Researcher: The target is a reverse transcriptase zinc-binding domain-containing protein from Solanum, possibly just one domain of it: MKIQVDDSKCCLCQDTVMETNKHLFVDCEYATKVRDALLCWSKINLPARELNNILELIKKKHWKKFKKEVVAALWGAMVYHIWKARNWKQFKGVSLQYSDIVKEITREIVGRIDMYKDSKRAIRSRSFWQNLCT

The starting design is a 68-residue minibinder: PSFLVGDLSEYSLDKLKAAKKRPGERKMFVEFVENFIYLMELLMGEEDSEEDKEIVKYLKKLVKEVKN

Folding the sequences together gives this model.
């Protein structure tokens, strides 16, 4: 991942740790809580030690294309919403709870799955996503 | 567009709009969008629509314009 972040301390976790790309999106306690909740919700097992290479890991998985797309979109949504939470905290003084971020991400993903659920790609992966759309 | 391109292109357009409004953080927003383009292209195959390919090409053009 090539996201450049400020060289200041991370504002999302309680430790006084430098804000780097790896910290903000992988190692940070806030990011870990969001990621773990999304992985639990989606029933996907991705080992923490491999998260720096998540995109190549998704590519190599023996998953149908739609599942790979959903998992990649979950990662993109996580990156987007964690950055939003960091900006709200740093520039607006607003603390977004990690659970609210998780709810927003899952709602977005479910809504998009609903748009595609009748497509051939989605039908081939229905066993993966059908329980997400309860 | 495909599930992935539809989702990430929306995030990408939002960040490019932010880059125009907040030039001091432009480099960071451009890097977000470049990462999303990378994701889309990584999973894009020959079977994906011409619409998906045109969306990614358009985003690349916008990135170049914001960088200049």
């Amino acid at each position: 991942m090539k996201i450049q972040v400020d060289d200041s301390k991370c504002c999302l976790c309680q430790d006084t740790v430098m804000e780097t790309n790896k910290h903000l999106f992988v190692d940070c306690e806030y990011a870990t809580k969001v990621r773990d909740a999304l992985l639990c919700w989606s029933k996907i097992n991705l080992p923490a030690r491999e998260l720096n290479n998540i995109l190549e890991l998704i590519k190599k998985k023996h998953w149908k294309k739609f599942k790979k797309e959903v998992v990649a979109a979950l990662w993109g949504a996580m990156v987007y919403h964690i950055w939003k939470a960091r900006n709200w905290k740093q520039f607006k003084g607003v603390s977004l709870q990690y659970s609210d971020i998780v709810k927003e991400i899952t709602r977005e993903i479910v809504g998009r799955i609903d748009m595609y659920k009748d497509s051939k790609r989605a039908i081939r992966s229905r066993s993966f996503w059908q329980n997400l759309c309860t | 567009p495909s599930f992935l391109v539809g989702d990430l292109s929306e995030y990408s357009l939002d960040k490019l709009k932010a880059a125009k409004k907040r030039p001091g953080e432009r480099k960071m927003f451009v890097e977000f969008v470049e990462n999303f383009i990378y994701l889309m292209e990584l999973l894009m195959g020959e079977e994906d629509s011409e619409e998906d390919k045109e969306i990614v090409k358009y985003l690349k053009k916008l990135v170049k314009e914001v960088k200049n």

How does it sit on the target?

Modeller: The structures and effects discussed here are computed predictions, and real binding may differ. Two binder helices lie against a mostly helical surface. On the first, F3 sits among target F66, V70, I113 and Y116, while Y11 and K15 meet target Y80. The second runs from target W83 toward L55 and K59.

Researcher: Binder M28 touches target W83, N35 has no steady partner, and F3 occupies that pocket. Are F3V, M28W and N35L together expected to increase affinity?

Modeller: No; a large decrease is expected, and the candidate cannot be placed reliably. Valine may underfill the pocket, but the other substitutions could also contribute.

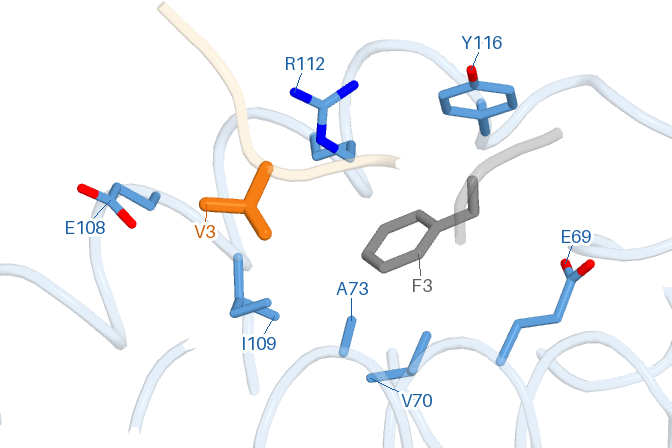
F3V is overlaid on the earlier pose, with the old side chain gray, the new one orange, and target residues including V70, A73 and Y116 blue. Dashes in these pictures mark polar contacts in a single prediction; the text goes by what most predictions agree on, which may be fewer bonds.

Researcher: If we introduced F3A alone, removing the ring beside target F66 and Y116, should we expect improvement?

Modeller: No, expect a steep decline. The binding position becomes uncertain, probably because a methyl group cannot replace the ring's hydrophobic packing.

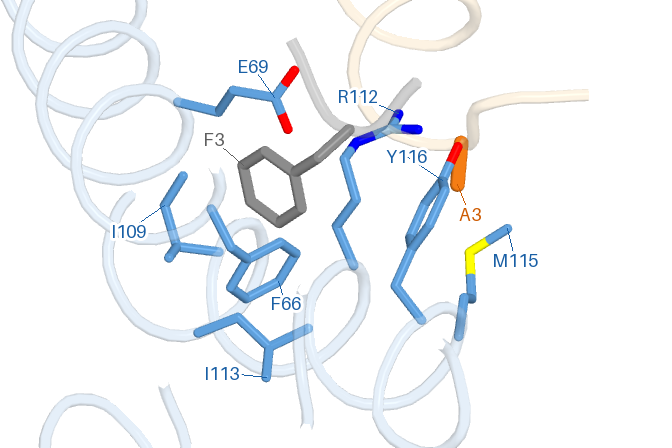
F3A is overlaid on the earlier pose near target F66, I113 and Y116.

Researcher: Identify the predicted impact on binding strength of F3W, in the same pocket.

Modeller: Predicted binding strength decreases, though less than with alanine. No dependable arrangement emerges. Tryptophan keeps the aromatic character but may be too bulky here.

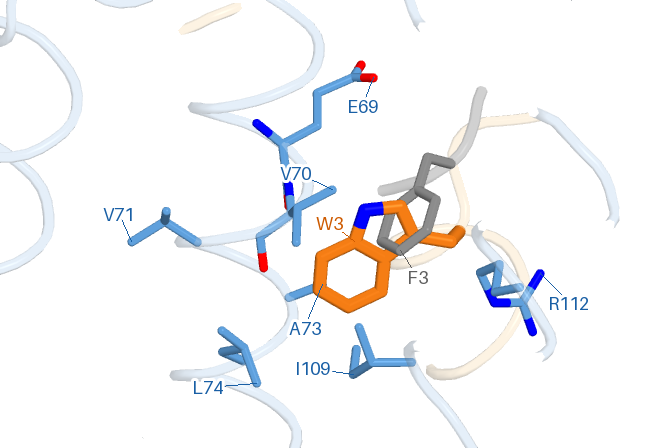
F3W is overlaid on the earlier pose near target V70, A73 and I109.

Researcher: Binder Y11 lies against target G76, A77 and Y80 and hydrogen-bonds to E108. Is Y11W expected to increase affinity?

Modeller: No; a decrease is expected. The new contacts are uncertain, but the larger ring lacks tyrosine's hydroxyl and may not pack while also reaching target E108.

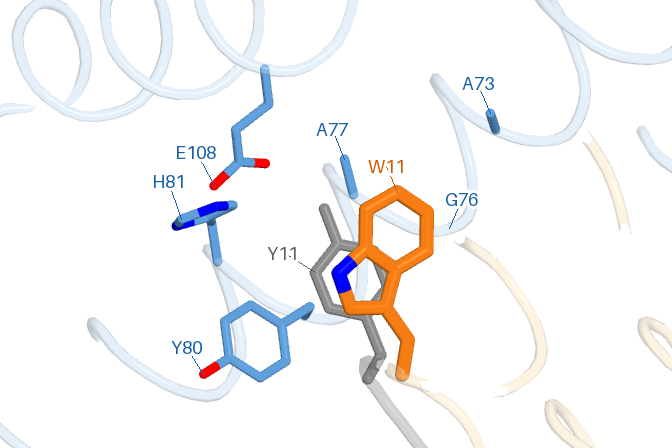
Y11W is shown with target G76, A77, Y80 and E108.

Researcher: Binder M28 rests on target W83, while M40 makes no consistent target contact. Should we expect M28K with M40I to improve the binder?

Modeller: No, expect a large decline, with no reliable docking. A charge beside target W83 may be unfavorable, or branched isoleucine may disturb the binder's own packing; these possibilities cannot be separated.

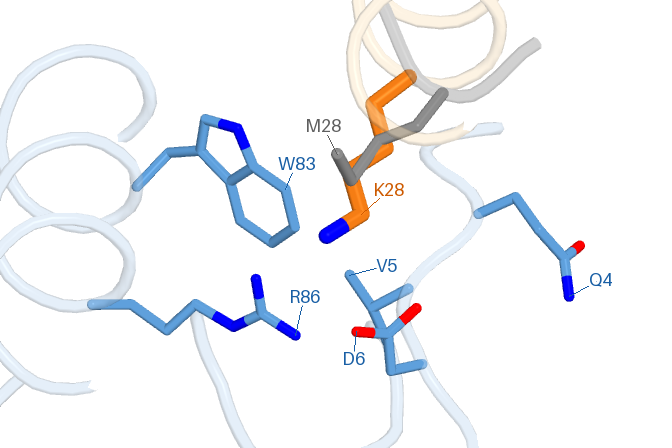
M28K is overlaid on the earlier pose near target W83 and R86.

Researcher: Binder L8 grazes target G76, and binder F29 leans on target W83. What is the predicted impact of L8H with F29N?

Modeller: Modelled binding strength decreases, and the placement is unclear. Both substitutions replace hydrophobic side chains with polar ones, which may loosen the interface or the binder's fold.

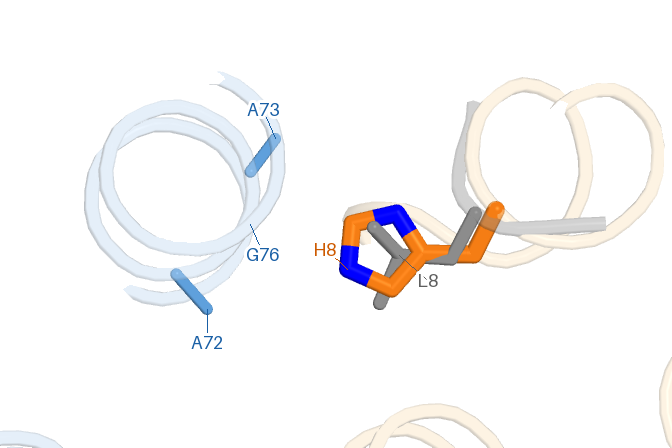
L8H is overlaid on the earlier pose near target A72, A73 and G76.

Researcher: The backbone of binder P1 hydrogen-bonds to target Y116, L4 touches target E69, A72 and A73, and F36 covers target G76. Are P1L, L4P and F36A expected to increase affinity?

Modeller: No; a large decrease is expected, without a trustworthy bound structure. Proline could disrupt the first helix and alanine could leave a gap, though neither effect is isolated.

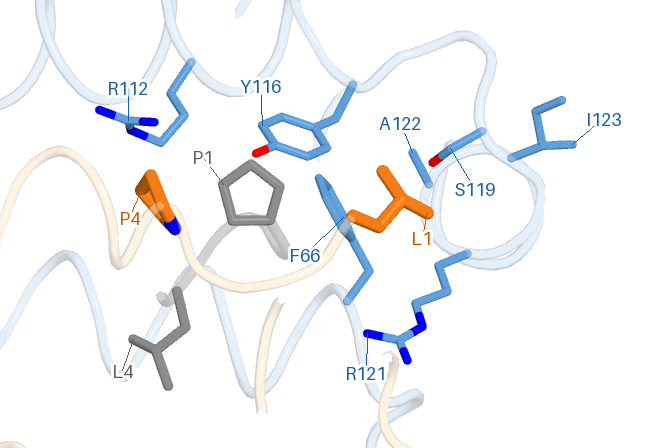
L4P and P1L are overlaid on the earlier pose near target F66, R112 and Y116.

Researcher: Binder K15 touches target Y80. If we introduced K15I into the starting design, should we expect improvement?

Modeller: Yes, a large improvement is expected, and this becomes the parent sequence. I15 contacts both Y80 and W83 of the target, whose aromatic surfaces probably suit a hydrophobic side chain better than a charged one. Elsewhere, binder L8 and N35 gain contacts with target G76 and L51, while binder L39 and L42 lose theirs with target L55 and K59.

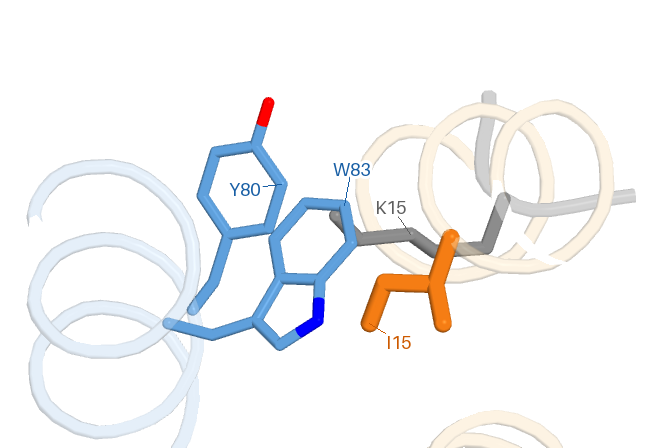
K15I is shown with target Y80 and W83.

Researcher: Binder I15 now meets those rings, and loop residue R22 touches target F91. Identify the predicted impact of I15F with R22F.

Modeller: Predicted binding strength is essentially unaffected, so the parent sequence stays. F15 still contacts target Y80 and W83, while F22 has no stable partner. Position 15 seems to accept either hydrophobic shape, although opposing effects could cancel.

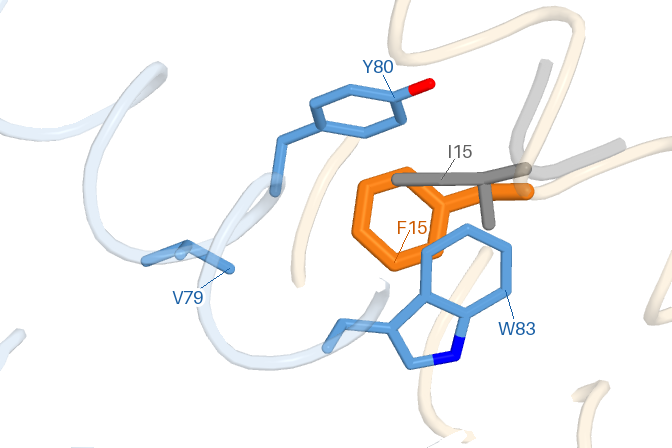
I15F is shown with target V79, Y80 and W83.

Researcher: Binder F32 contacts target F25, R49 and W83, and binder L39 contacts target A72 and W75. Are F32Y and L39G expected to increase affinity?

Modeller: Yes, an increase is expected, and both enter the parent sequence. Y32 stays against target F25 and W83 and adds a hydrogen bond to N21, while G39 only brushes target L55. The hydroxyl may help, or removing leucine may let the helix settle differently, as binder F36 shifts from target W75 to L51.

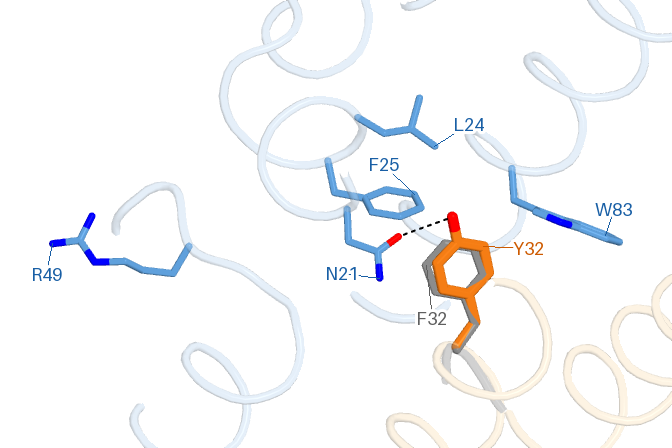
F32Y is shown with target N21, F25, R49 and W83.

Researcher: Binder R22 touches target F91, and L42 now lies against target L55, E56 and K59. Should we expect improvement from R22K with L42Y?

Modeller: No, expect a decline. Both new residues keep the same partners, but binder Y38 loses its hydrogen bond and packing with target E56, and binder N35 leaves target L51. The bulkier Y42 may displace its neighbor Y38, though R22K could also matter.

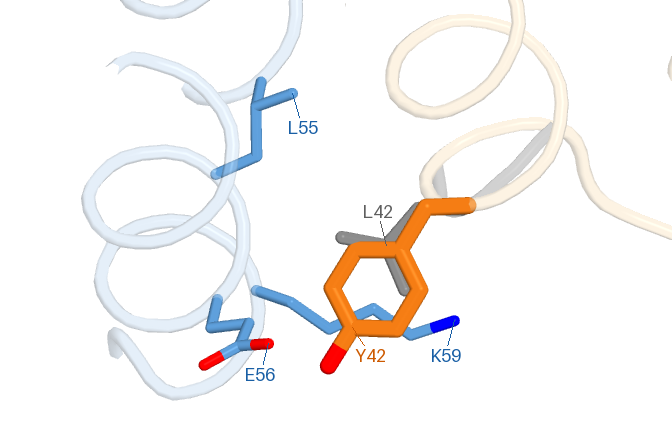
L42Y is shown with target L55, E56 and K59.

Researcher: Binder P1 bonds through its backbone to target Y116, and D7 touches target A73 and forms a salt bridge with R112. What impact is predicted for P1L with D7Q?

Modeller: Computed binding strength is about the same, and neither is kept. L1 retains the backbone bond, which needs no particular side chain. Q7 hydrogen-bonds to target R112, suggesting that a neutral polar group can stand in for the charge.

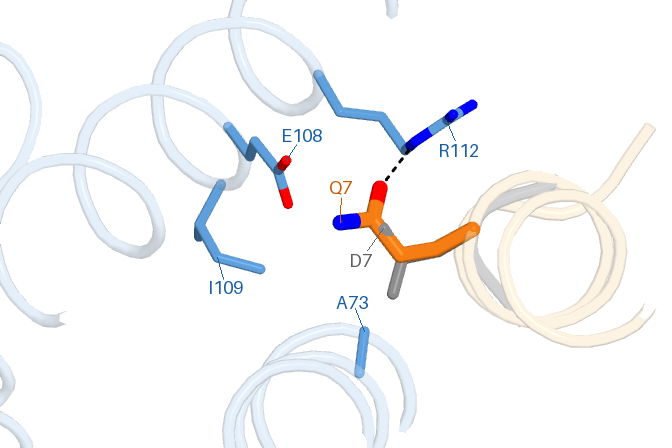
D7Q is shown with target A73 and R112.

Researcher: Binder L43 touches target K59 and makes a backbone hydrogen bond to K65. Is L43M expected to increase affinity?

Modeller: No; no real change is expected, so leucine stays. M43 keeps those contacts and also reaches target L55 and I58, but binder Y38 loses packing against target E56. The gains and losses may balance.

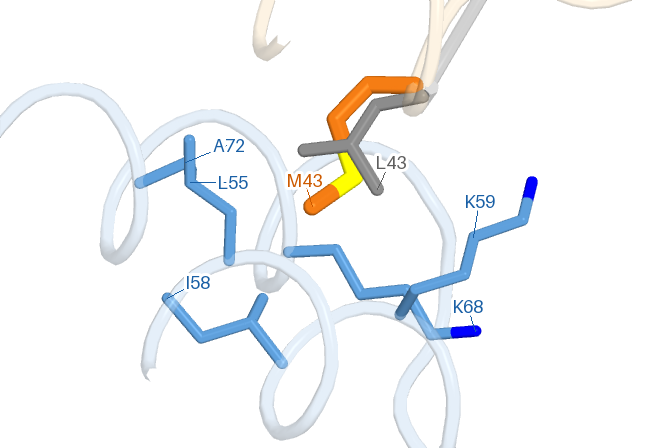
L43M is shown with target L55, I58 and K59.

Researcher: Binder E25 forms a salt bridge with target R86 and touches F91. Binder M28 skims target E19, N21 and R86, and F29 rests on target W83. If we introduced E25K, M28Q and F29R, should we expect improvement?

Modeller: No, expect no meaningful change, and the parent sequence stands. K25 pairs with target E19 and bonds to the backbone of target D7, Q28 bonds to the backbone of target E19, and R29 still lies on target W83. Both new positive charges sit near target R86, so repulsion may offset the added bonds.

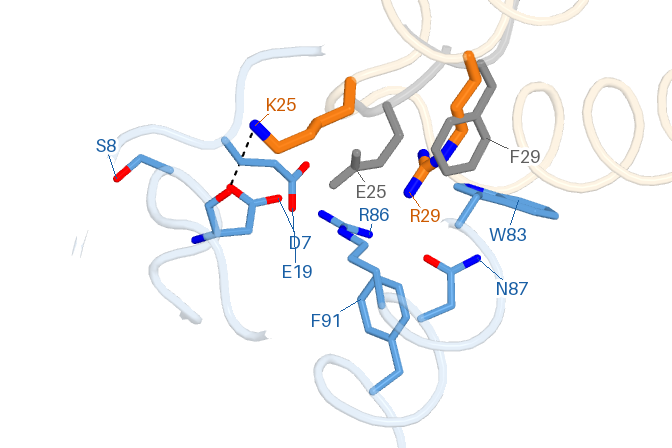
E25K and F29R are shown with target D7, E19, W83 and R86.

Researcher: Binder D7 pairs with target R112, while E47 is in marginal contact with target K65 and R121. Identify the predicted impact of D7E with E47D.

Modeller: Predicted binding strength hardly moves, and neither is carried forward. E7 keeps the salt bridge but approaches negatively charged target E108, and D47 only grazes target R121. With the charges preserved, side-chain length seems to matter little.

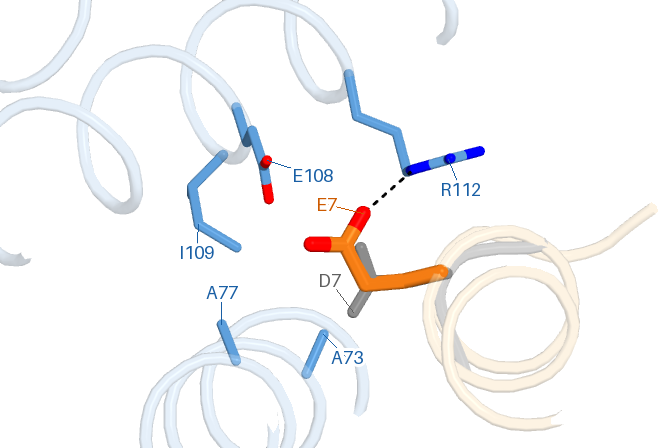
D7E is shown with target A73, E108 and R112.

Researcher: Binder D7 has that salt bridge, F29 touches target W83, and Y32 meets target N21, F25 and W83. Are D7T, F29Y and Y32I expected to increase affinity?

Modeller: Yes, an increase is expected, and all three are kept. Y29 stays on target W83 and adds a hydrogen bond to N87. T7 contacts target A73 and R112 without a salt bridge, and I32 contacts target F25 and W83 without bonding to N21. Those lost bonds therefore appear dispensable. The new one may help, but no single substitution can take the credit.

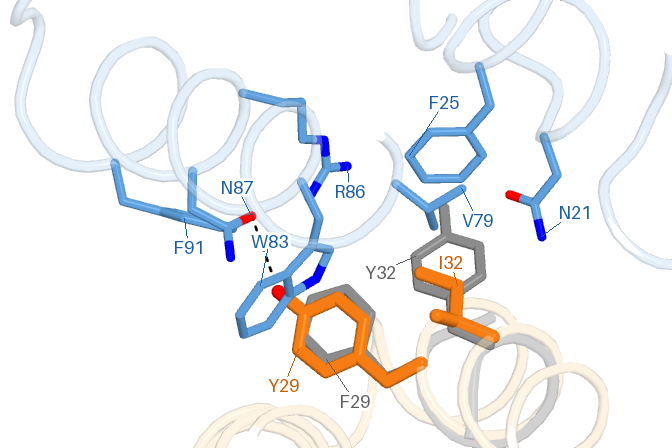
Y32I and F29Y are shown with target F25, W83 and N87.

Researcher: Which candidate is best overall?

Modeller: That one, which carries D7T, K15I, F29Y, F32I and L39G and is predicted to bind far better than the start: PSFLVGTLSEYSLDILKAAKKRPGERKMYVEIVENFIYGMELLMGEEDSEEDKEIVKYLKKLVKEVKN

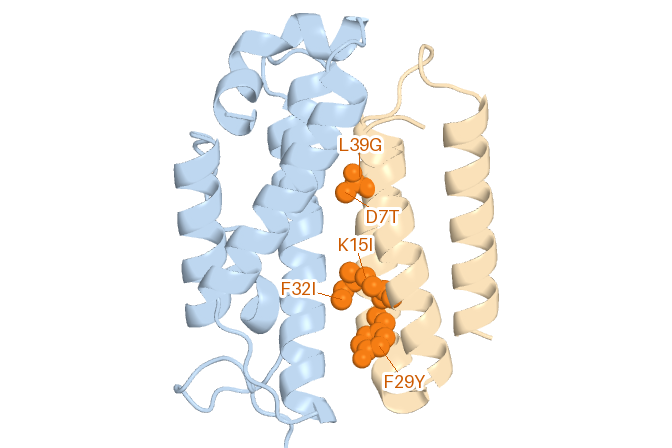
The whole final complex is shown with the target pale blue, the binder pale orange, and side chains that differ from the start as orange spheres.

Researcher: What does this target want from a binder?

Modeller: On the binder's first helix, the predictions favor phenylalanine at position 3 for the pocket around target F66, V70 and Y116, tyrosine at 11 to reach target E108, and a hydrophobic residue at 15 against target Y80 and W83. Single substitutions support each of these. Position 7 accepts acidic or neutral polar side chains beside target R112.

On the second helix, the evidence comes mostly from combined substitutions. The predictions favor tyrosine at 29 by target W83 and N87, and a residue at 32 that offers hydrophobic surface to target F25 and W83. Glycine is accommodated at 39, and either leucine or methionine at 43.

They disfavor shrinking or enlarging binder F3 and placing tryptophan at 11. With less certainty about the individual causes, they also argue against proline at 4 with loss of the F36 ring, polar replacements at 8 and 29 together, M28K with M40I, and L42Y with R22K.